A tryptophan lies in a loop on the target, a GIY-YIG domain-containing protein from an unclassified Candidatus Bathyarchaeota archaeon, with a tyrosine and several lysines and arginines sharing the site. The binder is a 126-residue nanobody. None of these designs has been made or assayed, and every structure and outcome is computed.

Target: MVYFQFTIIMRWDVSDHSDNRVVNYTGWRYFSKVRTFQEQPGVYVFANTKLCVRYIGKARYGRMTFEILSAIDRGRDLGALLVKVLYTATDEGAVSLESALIEKYRPPNNNI

Starting nanobody: QVQLQESGGGLVAAGGSLRLSCAASGNIDDILVTGWYRQAPGKERELVASIAVDGDTDYADSVKGRFTISRDNAKNTVYLAMASLKPEDTAVYYCAARDVEKDIDGGYGPGDMNYWGQGTQVTVSS

Folding the sequences together gives this model.
């Protein structure tokens, strides 16, 4: 009997929109729409069509588009089709939020 | 706004086959997933099969190996080919779709869908 192997990729939990560090957030968008995000501090999340989380990264210094495109260039979008953003008030908020969400989701594409 | 129109339901003998069609129209560019759901009398509506824009499919355990979901992008139509039908498959079958902006916990349950068709009855006689 195998109890555990099939749930290692966690689906997006909408309660994370209520984290104290989150000041606003987006819905899911196709990667072709990455340039529609605001250039604000925050965390971006890559997911597949079942909304299972594939990668989590952060943007600081107002560089959301650049950070998302850089992650794609490094292959972090493997198995993903969708991206969403959680905005934070500060770069420091983005760093700490990213760390918390990576620990929660353990996304497969965050192996660096 | 998206409209979904089902067709192809009917009465069929056990062991028989049917093909359901779901034609989508309207503002369809943002649709992520289209699926078939069914509701038997006195039961909750349940996922039967789904297909995402990337071709990824999912099936309820009860229909695996008997039902096949597919899409014709030129016609904006999703099909459910049902084979080896059993009386337990008797239900109203609904087409449903979710767009990319729906903010949910994930999954393809009925609460995860934005748009619903009117339903088509499938009756499998013993």
């Amino acid at each position: 009997m195998v109890y555990f192997q099939f749930t290692i990729i966690m689906r997006w939990d909408v309660s994370d929109h209520s984290d104290n560090r989150v000041v606003n957030y987006t819905g899911w968008r196709y990667f072709s729409k990455v340039r529609t995000f605001q250039e604000q501090p925050g965390v971006y999340v890559f997911a597949n069509t079942k909304l299972c989380v594939r990668y989590i990264g952060k943007a600081r210094y107002g560089r959301m588009t650049f950070e998302i495109l850089s992650a794609i260039d490094r292959g972090r979008d493997l198995g993903a089709l969708l991206v969403k953003v959680l905005y934070t008030a500060t770069d420091e908020g983005a760093v700490s939020l990213e760390s918390a969400l990576i620990e929660k989701y353990r996304p497969p594409n965050n192996n660096i | 706004q998206v409209q979904l129109q089902e067709s192809g339901g009917g009465l069929v003998a056990a062991g028989g086959s049917l093909r359901l069609s779901c034609a989508a129209s309207g503002n369809i560019d943002d649709i992520l997933v289209t699926g078939w759901y069914r509701q038997a009398p006195g039961k909750e509506r349940e996922l039967v099969a789904s297909i995402a824009v990337d071709g990824d499919t999912d099936y309820a355990d009860s229909v695996k190996g008997r039902f096949t979901i597919s899409r014709d992008n030129a016609k904006n139509t999703v099909y459910l080919a049902m084979a080896s039908l059993k009386p337990e498959d008797t239900a109203v079958y609904y087409c449903a779709a979710r767009d990319v902006e729906k903010d949910i916990d994930g999954g393809y349950g009925p609460g995860d869908m934005n748009y619903w068709g009117q339903g088509t009855q499938v009756t499998v006689s013993s």

Numbering runs sequentially along each chain, without an antibody scheme. Every swap is in the binder, and each mutant is built on and compared with the reference, the best design so far.

## Mutant 1

What does Y108I do in CDR3?

Prediction: It ranks worse. Y108 hydrogen-bonds to the backbone of target T49 and rests against target K50, while the mutant has no reliable pose. Isoleucine lacks both ring and hydroxyl, and either may matter.

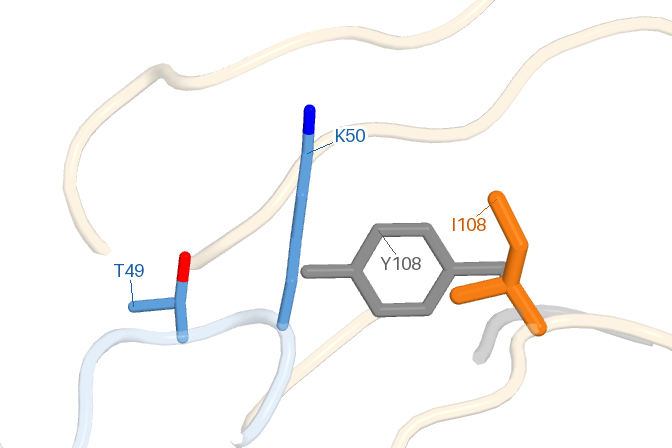
Y108I beside target T49 and K50, with the old side chain gray, the new one orange and target residues blue. Throughout, dashed lines are the polar contacts of just the one model drawn; the discussion ignores those that don't recur across predictions.

## Mutant 2

How does V53A fare in CDR2?

Prediction: Its rank is about the same. Alanine lies against target Y30 just as valine does, so the extra methyl groups seem to add little.

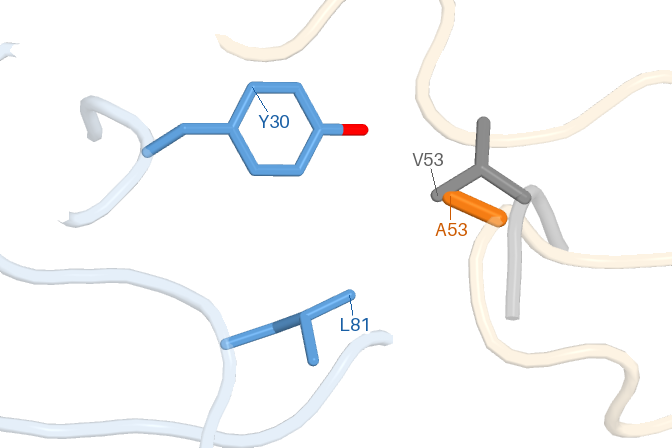
V53A with target Y30 and L81.

## Mutant 3

What follows from T57D in CDR2 plus G107Y in CDR3?

Prediction: Predicted affinity holds roughly level. T57 grazes target K50 and G107 grazes target R11, and neither replacement makes a lasting contact. Binder D54 gains a hydrogen bond to target T49 and binder E101 a salt bridge to target R29, but binder Y108 stops packing on K50. These changes may offset each other.

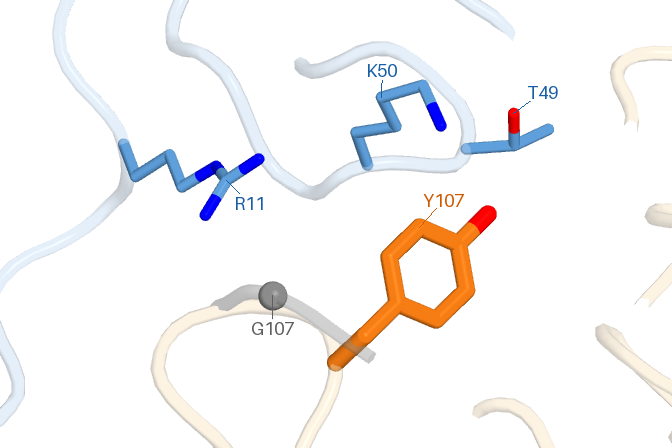
G107Y with target R11, T49 and K50.

## Mutant 4

And D30N in CDR1 together with G107L?

Prediction: Predicted affinity rises sharply, and this becomes the reference. Binder N30 gives up the aspartate's salt bridge to target K33 and only brushes that lysine and target Y30. Where glycine hardly reaches target R11, L107 nestles against R11, K50 and L51.

Binder D54 gains a hydrogen bond to target T49. Binder Y108 trades its T49 backbone bond and K50 packing for a hydrogen bond to K50. Leucine plausibly suits the long hydrocarbon stems of arginine and lysine, though this pair alone cannot assign the credit.

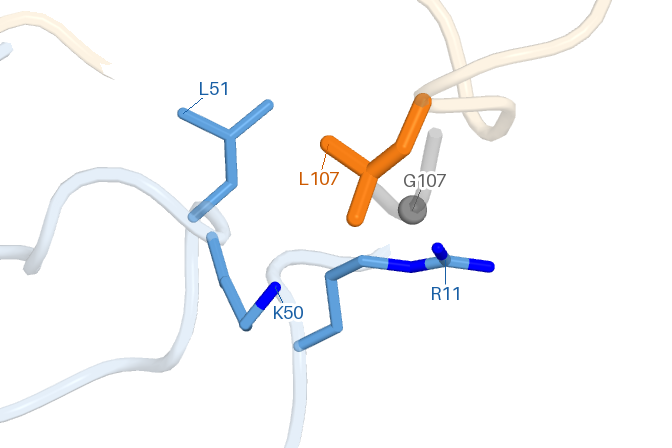
G107L with target R11, K50 and L51.

## Mutant 5

Where does N30H, combined with E101Q in CDR3, rank?

Prediction: It ranks far worse. H30 loses the faint touch on target Y30 and K33. E101 skims target G27, W28 and R29, and Q101 skims only G27 and W28. Removing a negative charge near R29 may hurt, but such light contacts do not explain so large a drop.

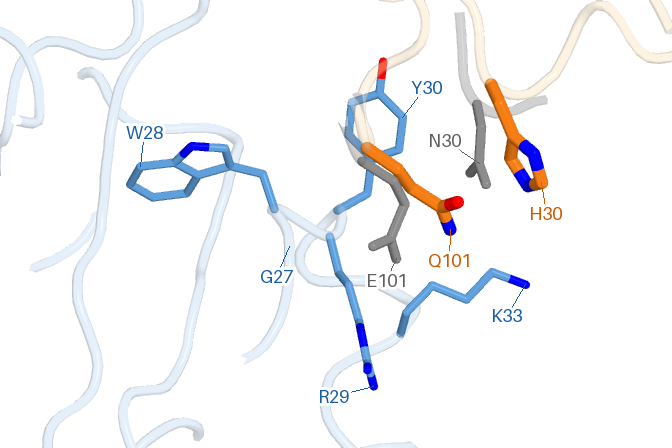
E101Q and N30H with target G27, W28, R29, Y30 and K33.

## Mutant 6

What happens with V100P and L107G, both in CDR3?

Prediction: Predicted affinity falls steeply. V100 sits against target W28, Y30 and L82, while proline keeps only Y30. G107 loses the leucine's packing and just grazes target R11.

Binder V53 leaves Y30, and binder D58 loses a salt bridge to target K50. Binder Y108 regains its bond to the target T49 backbone, and binder D105 escapes the like charge of target D13. The lost nonpolar packing probably outweighs those gains.

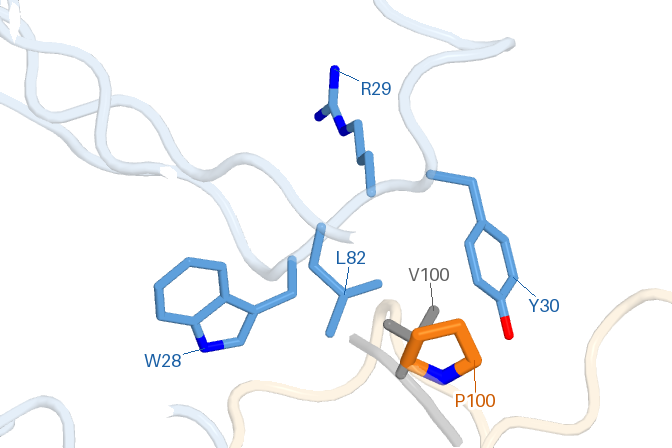
V100P with target W28, R29, Y30 and L82.

## Mutant 7

What about V100S on its own?

Prediction: Predicted affinity is much lower, and no dependable pose emerges. Serine is small and polar, probably a poor substitute for valine against target W28, Y30 and L82. With no other swap present, the loss belongs to position 100.

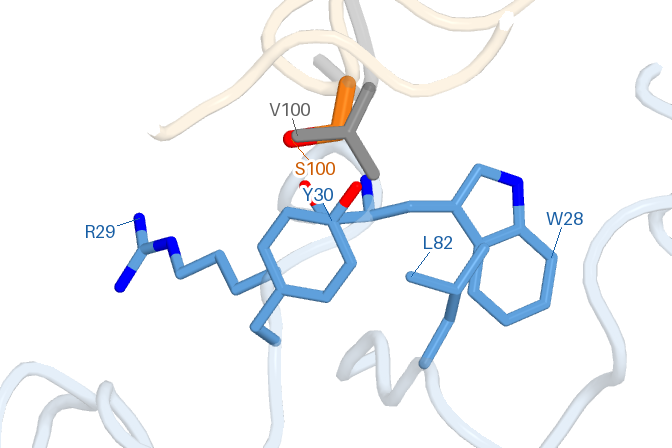
V100S laid onto the reference pose, with target W28, R29, Y30 and L82.

## Mutant 8

How do V100D and D105M behave together in CDR3?

Prediction: The pair ranks far worse and cannot be placed with confidence. In the reference, D105 lies near target D13, makes a backbone hydrogen bond to target R11 and bonds to the backbone of target V14. Methionine would remove the charge repulsion but cannot mimic a carboxylate. D100 would put a charge against the nonpolar patch that valine covers, a likely cost, though the effects are not separable.

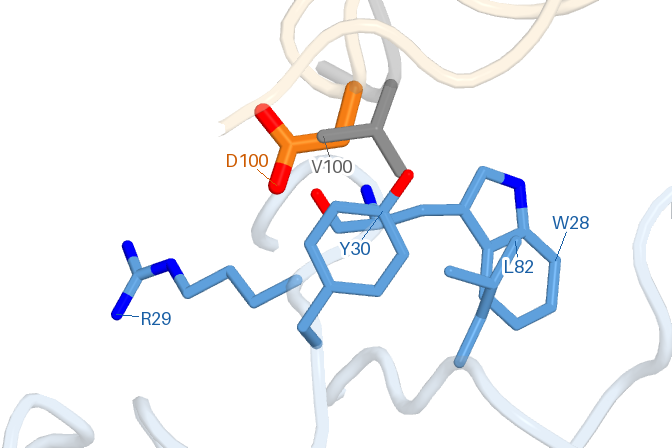
V100D laid onto the reference pose, with target W28, R29, Y30 and L82.

## Mutant 9

What does I104P do to CDR3?

Prediction: Predicted affinity is essentially unchanged. Isoleucine only brushes target V14, whereas proline rests on target L51. Binder D105 loses its bond to the V14 backbone but also moves clear of target D13, so the exchange may be even. The reference keeps I104.

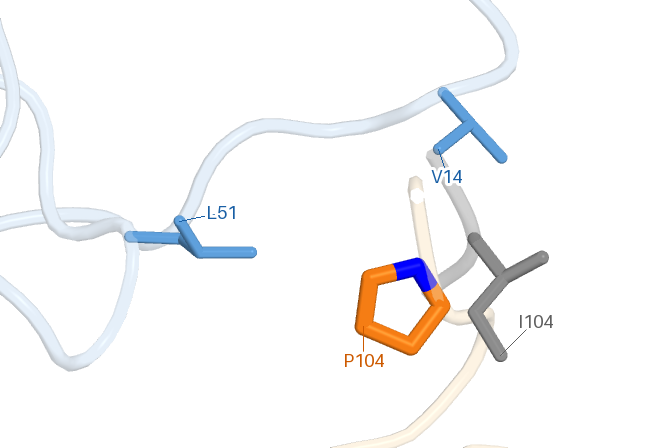
I104P with target V14 and L51.

## Mutant 10

How does D56S in CDR2 fare alongside V100L?

Prediction: Predicted affinity falls a long way. S56 gives up the salt bridge to target K50 and merely grazes target T49. L100 keeps valine's contacts with target W28, Y30 and L82 and adds R29, yet binder L107 comes off target L51. The missing charge, the bulkier leucine or both could be responsible.

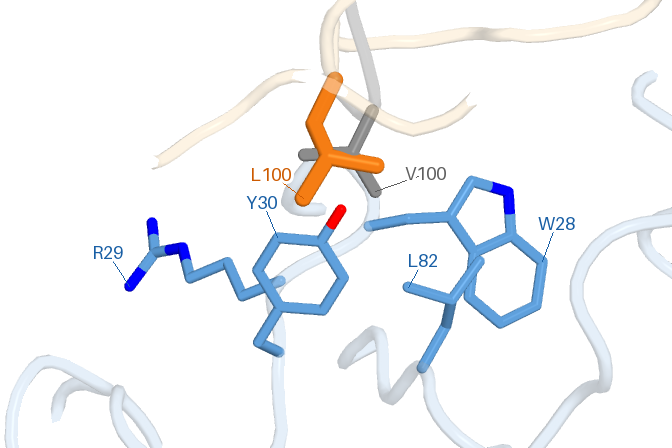
V100L with target W28, R29, Y30 and L82.

## Mutant 11

What comes of V100G with D105H?

Prediction: This mutant ranks much worse, and its pose is uncertain. Glycine offers no side chain to target W28, Y30 and L82, while histidine replaces the aspartate that bonds to target R11 and V14. The result fits a need for nonpolar bulk at 100, but leaves the role of 105 open.

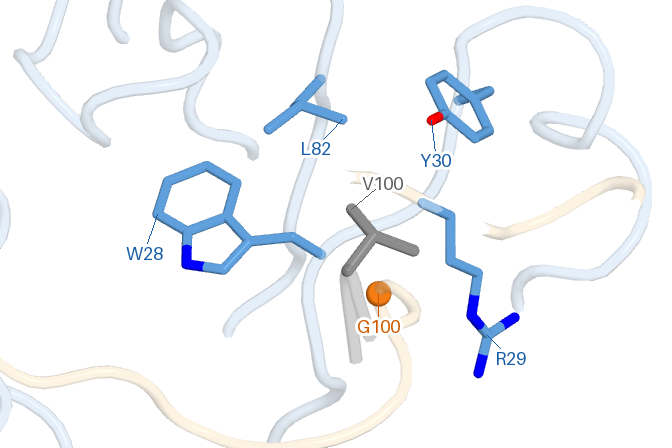
V100G with target W28, R29, Y30 and L82.

## Mutant 12

Does N30K change the ranking?

Prediction: It ranks about level. Asparagine makes only glancing contact with target Y30 and K33, and lysine makes none that persists. Binder position 30 seems to contribute little directly, which hints that E101Q matters more than N30H in mutant 5.

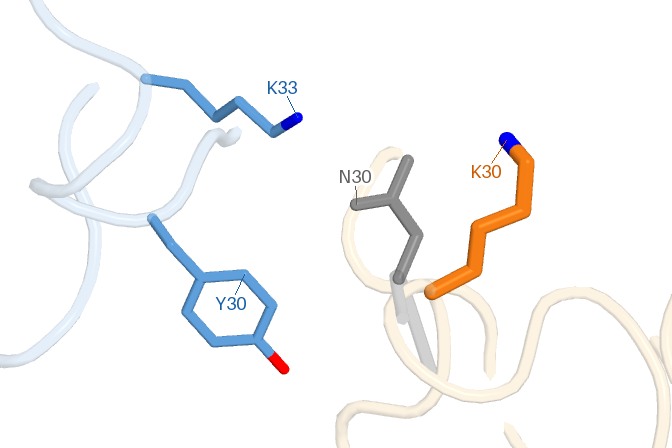
Binder N30K with target Y30 and K33.

## Mutant 13

What is the effect of D54N in CDR2 with D103N in CDR3?

Prediction: Predicted affinity is far lower, with no trustworthy pose. In the reference, D54 hydrogen-bonds to target T49 and lies against T49 and L81. D103 hydrogen-bonds to target H17, rests on G27 and forms a salt bridge with K84. Asparagine preserves shape but removes charge, so at least one carboxylate appears important.

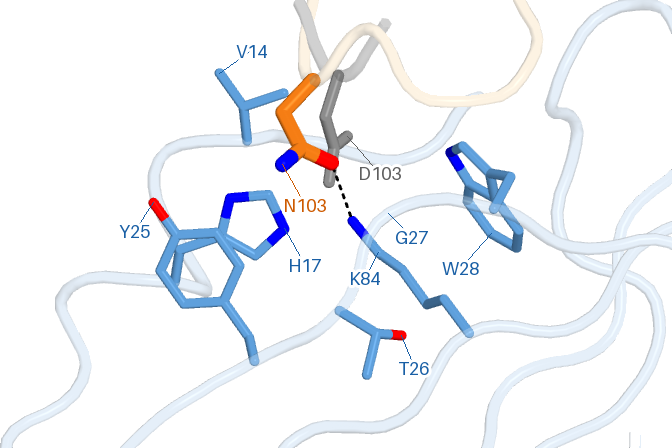
D103N with target V14, H17, G27, W28 and K84.

## Mutant 14

Where does I104Y land?

Prediction: It ranks better and becomes the reference. Tyrosine, like isoleucine, only brushes target V14, so its own contacts do not explain the gain. Binder D103 acquires a hydrogen bond to target W28, while binder D105 loses its bond to the V14 backbone. The benefit may come from a subtle reshaping of the loop.

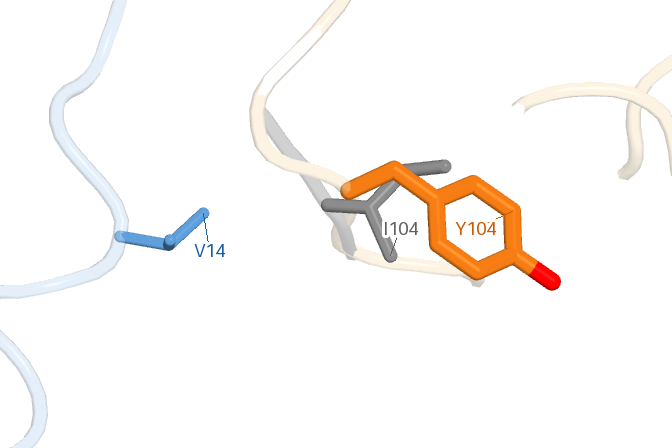
I104Y with target V14.

## Mutant 15

What does L107G do by itself?

Prediction: Predicted affinity falls sharply. Leucine's packing against target R11, K50 and L51 disappears, and glycine holds no contact. This isolates position 107 and suggests that leucine supplies much of the gain in mutant 4. Bulk alone seems insufficient, since tyrosine does not settle here in mutant 3.

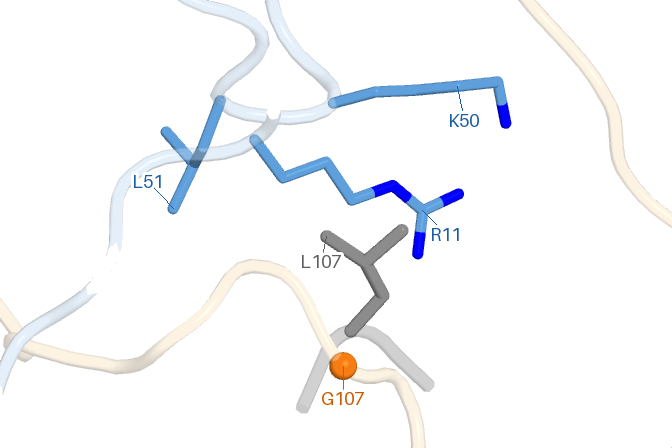
L107G with target R11, K50 and L51.

## Mutant 16

How do V100P and Y104P combine?

Prediction: They rank far worse. P100 keeps target Y30 and L82 but loses W28. P104 exchanges a light touch on target V14 for a backbone-to-backbone hydrogen bond with target G27.

The pose shifts: binder L32 meets target Y30 and binder E101 pairs with target K33, while binder D54 leaves target T49 and binder D103 leaves target H17. Proline at 104 is tolerated in mutant 9, so suspicion falls on P100, although losing Y104 may contribute.

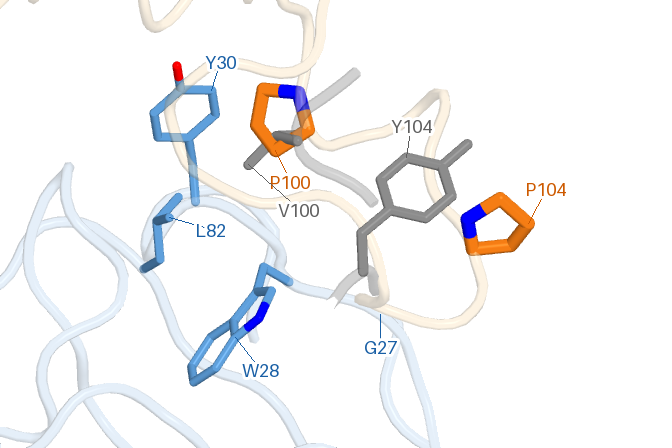
V100P and Y104P with target G27, W28, Y30 and L82.

## Mutant 17

What follows from N30G in CDR1 and A52G in CDR2?

Prediction: Predicted affinity is much lower, and the pose is unresolved. In the reference, N30 hardly touches target Y30 and K33, while A52 sits against target T49. Losing that methyl group could matter, as could the flexibility glycine brings to either loop.

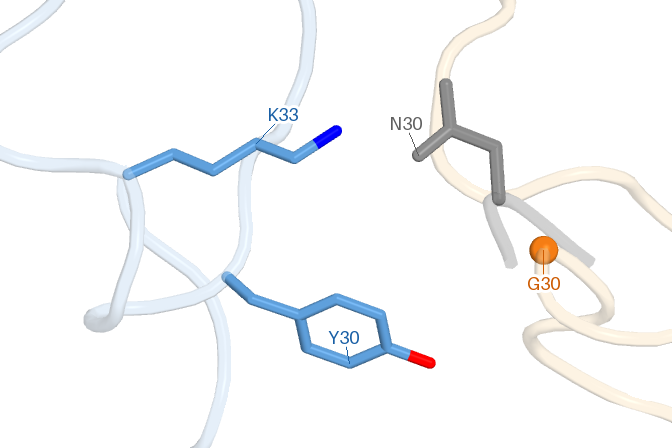
Binder N30G with target Y30 and K33.

## Mutant 18

What do D103N and Y108D do together?

Prediction: Predicted affinity falls heavily. D103 rests on target H17, hydrogen-bonds to W28 and forms a salt bridge with K84, whereas N103 only grazes W28. D108 loses tyrosine's hydrogen bond to target K50, and binder L107 comes away from target R11 and L51. Both swaps remove contacts, so neither can take the blame alone.

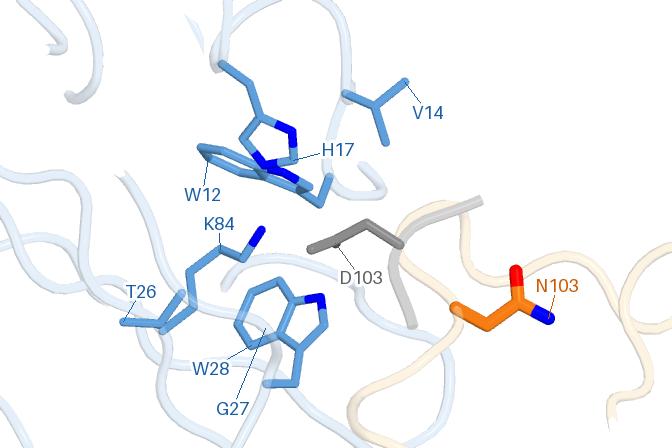
D103N with target H17, G27, W28 and K84.

## What the target wants

The best design is mutant 14, carrying D30N, G107L and I104Y. It ranks far better than the start, and its modelled interface is confident.

Final nanobody: QVQLQESGGGLVAAGGSLRLSCAASGNIDNILVTGWYRQAPGKERELVASIAVDGDTDYADSVKGRFTISRDNAKNTVYLAMASLKPEDTAVYYCAARDVEKDYDGLYGPGDMNYWGQGTQVTVSS

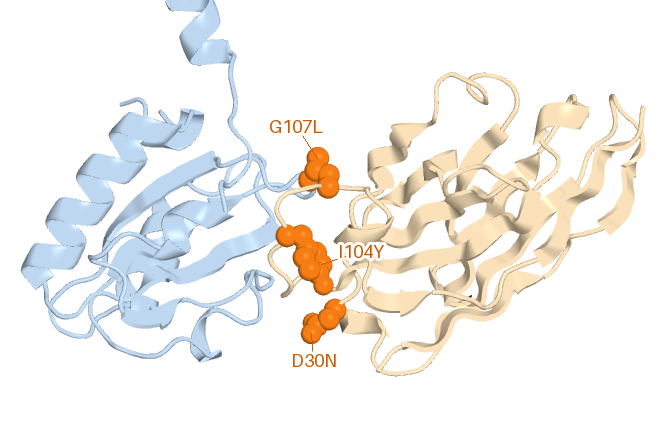
The final complex, with the target pale blue, the binder pale orange and side chains that differ from the start as orange spheres.

The predictions favor nonpolar anchors in CDR3: valine at 100 against target W28, Y30 and L82, and leucine at 107 against target R11, K50 and L51. Single swaps support both. They also favor tyrosine at 108, beside target K50, and at 104, where the benefit seems indirect.

Around these anchors, the favored design keeps aspartates: D103 for target K84 and W28, D56 and D58 for target K50, D54 for target T49, and D105 along target R11. This evidence is weaker, since D58 is never swapped and the others change only in pairs. Binder I31 bonds through the backbone to target Y30, and binder L32 and A52 cover target T49.

Binder position 53 tolerates alanine and position 30 tolerates lysine. The predictions argue against serine at 100, glycine at 107 and isoleucine at 108. More tentatively, they discourage any other replacement of V100 and the neutralizing of acids that face this positively charged site.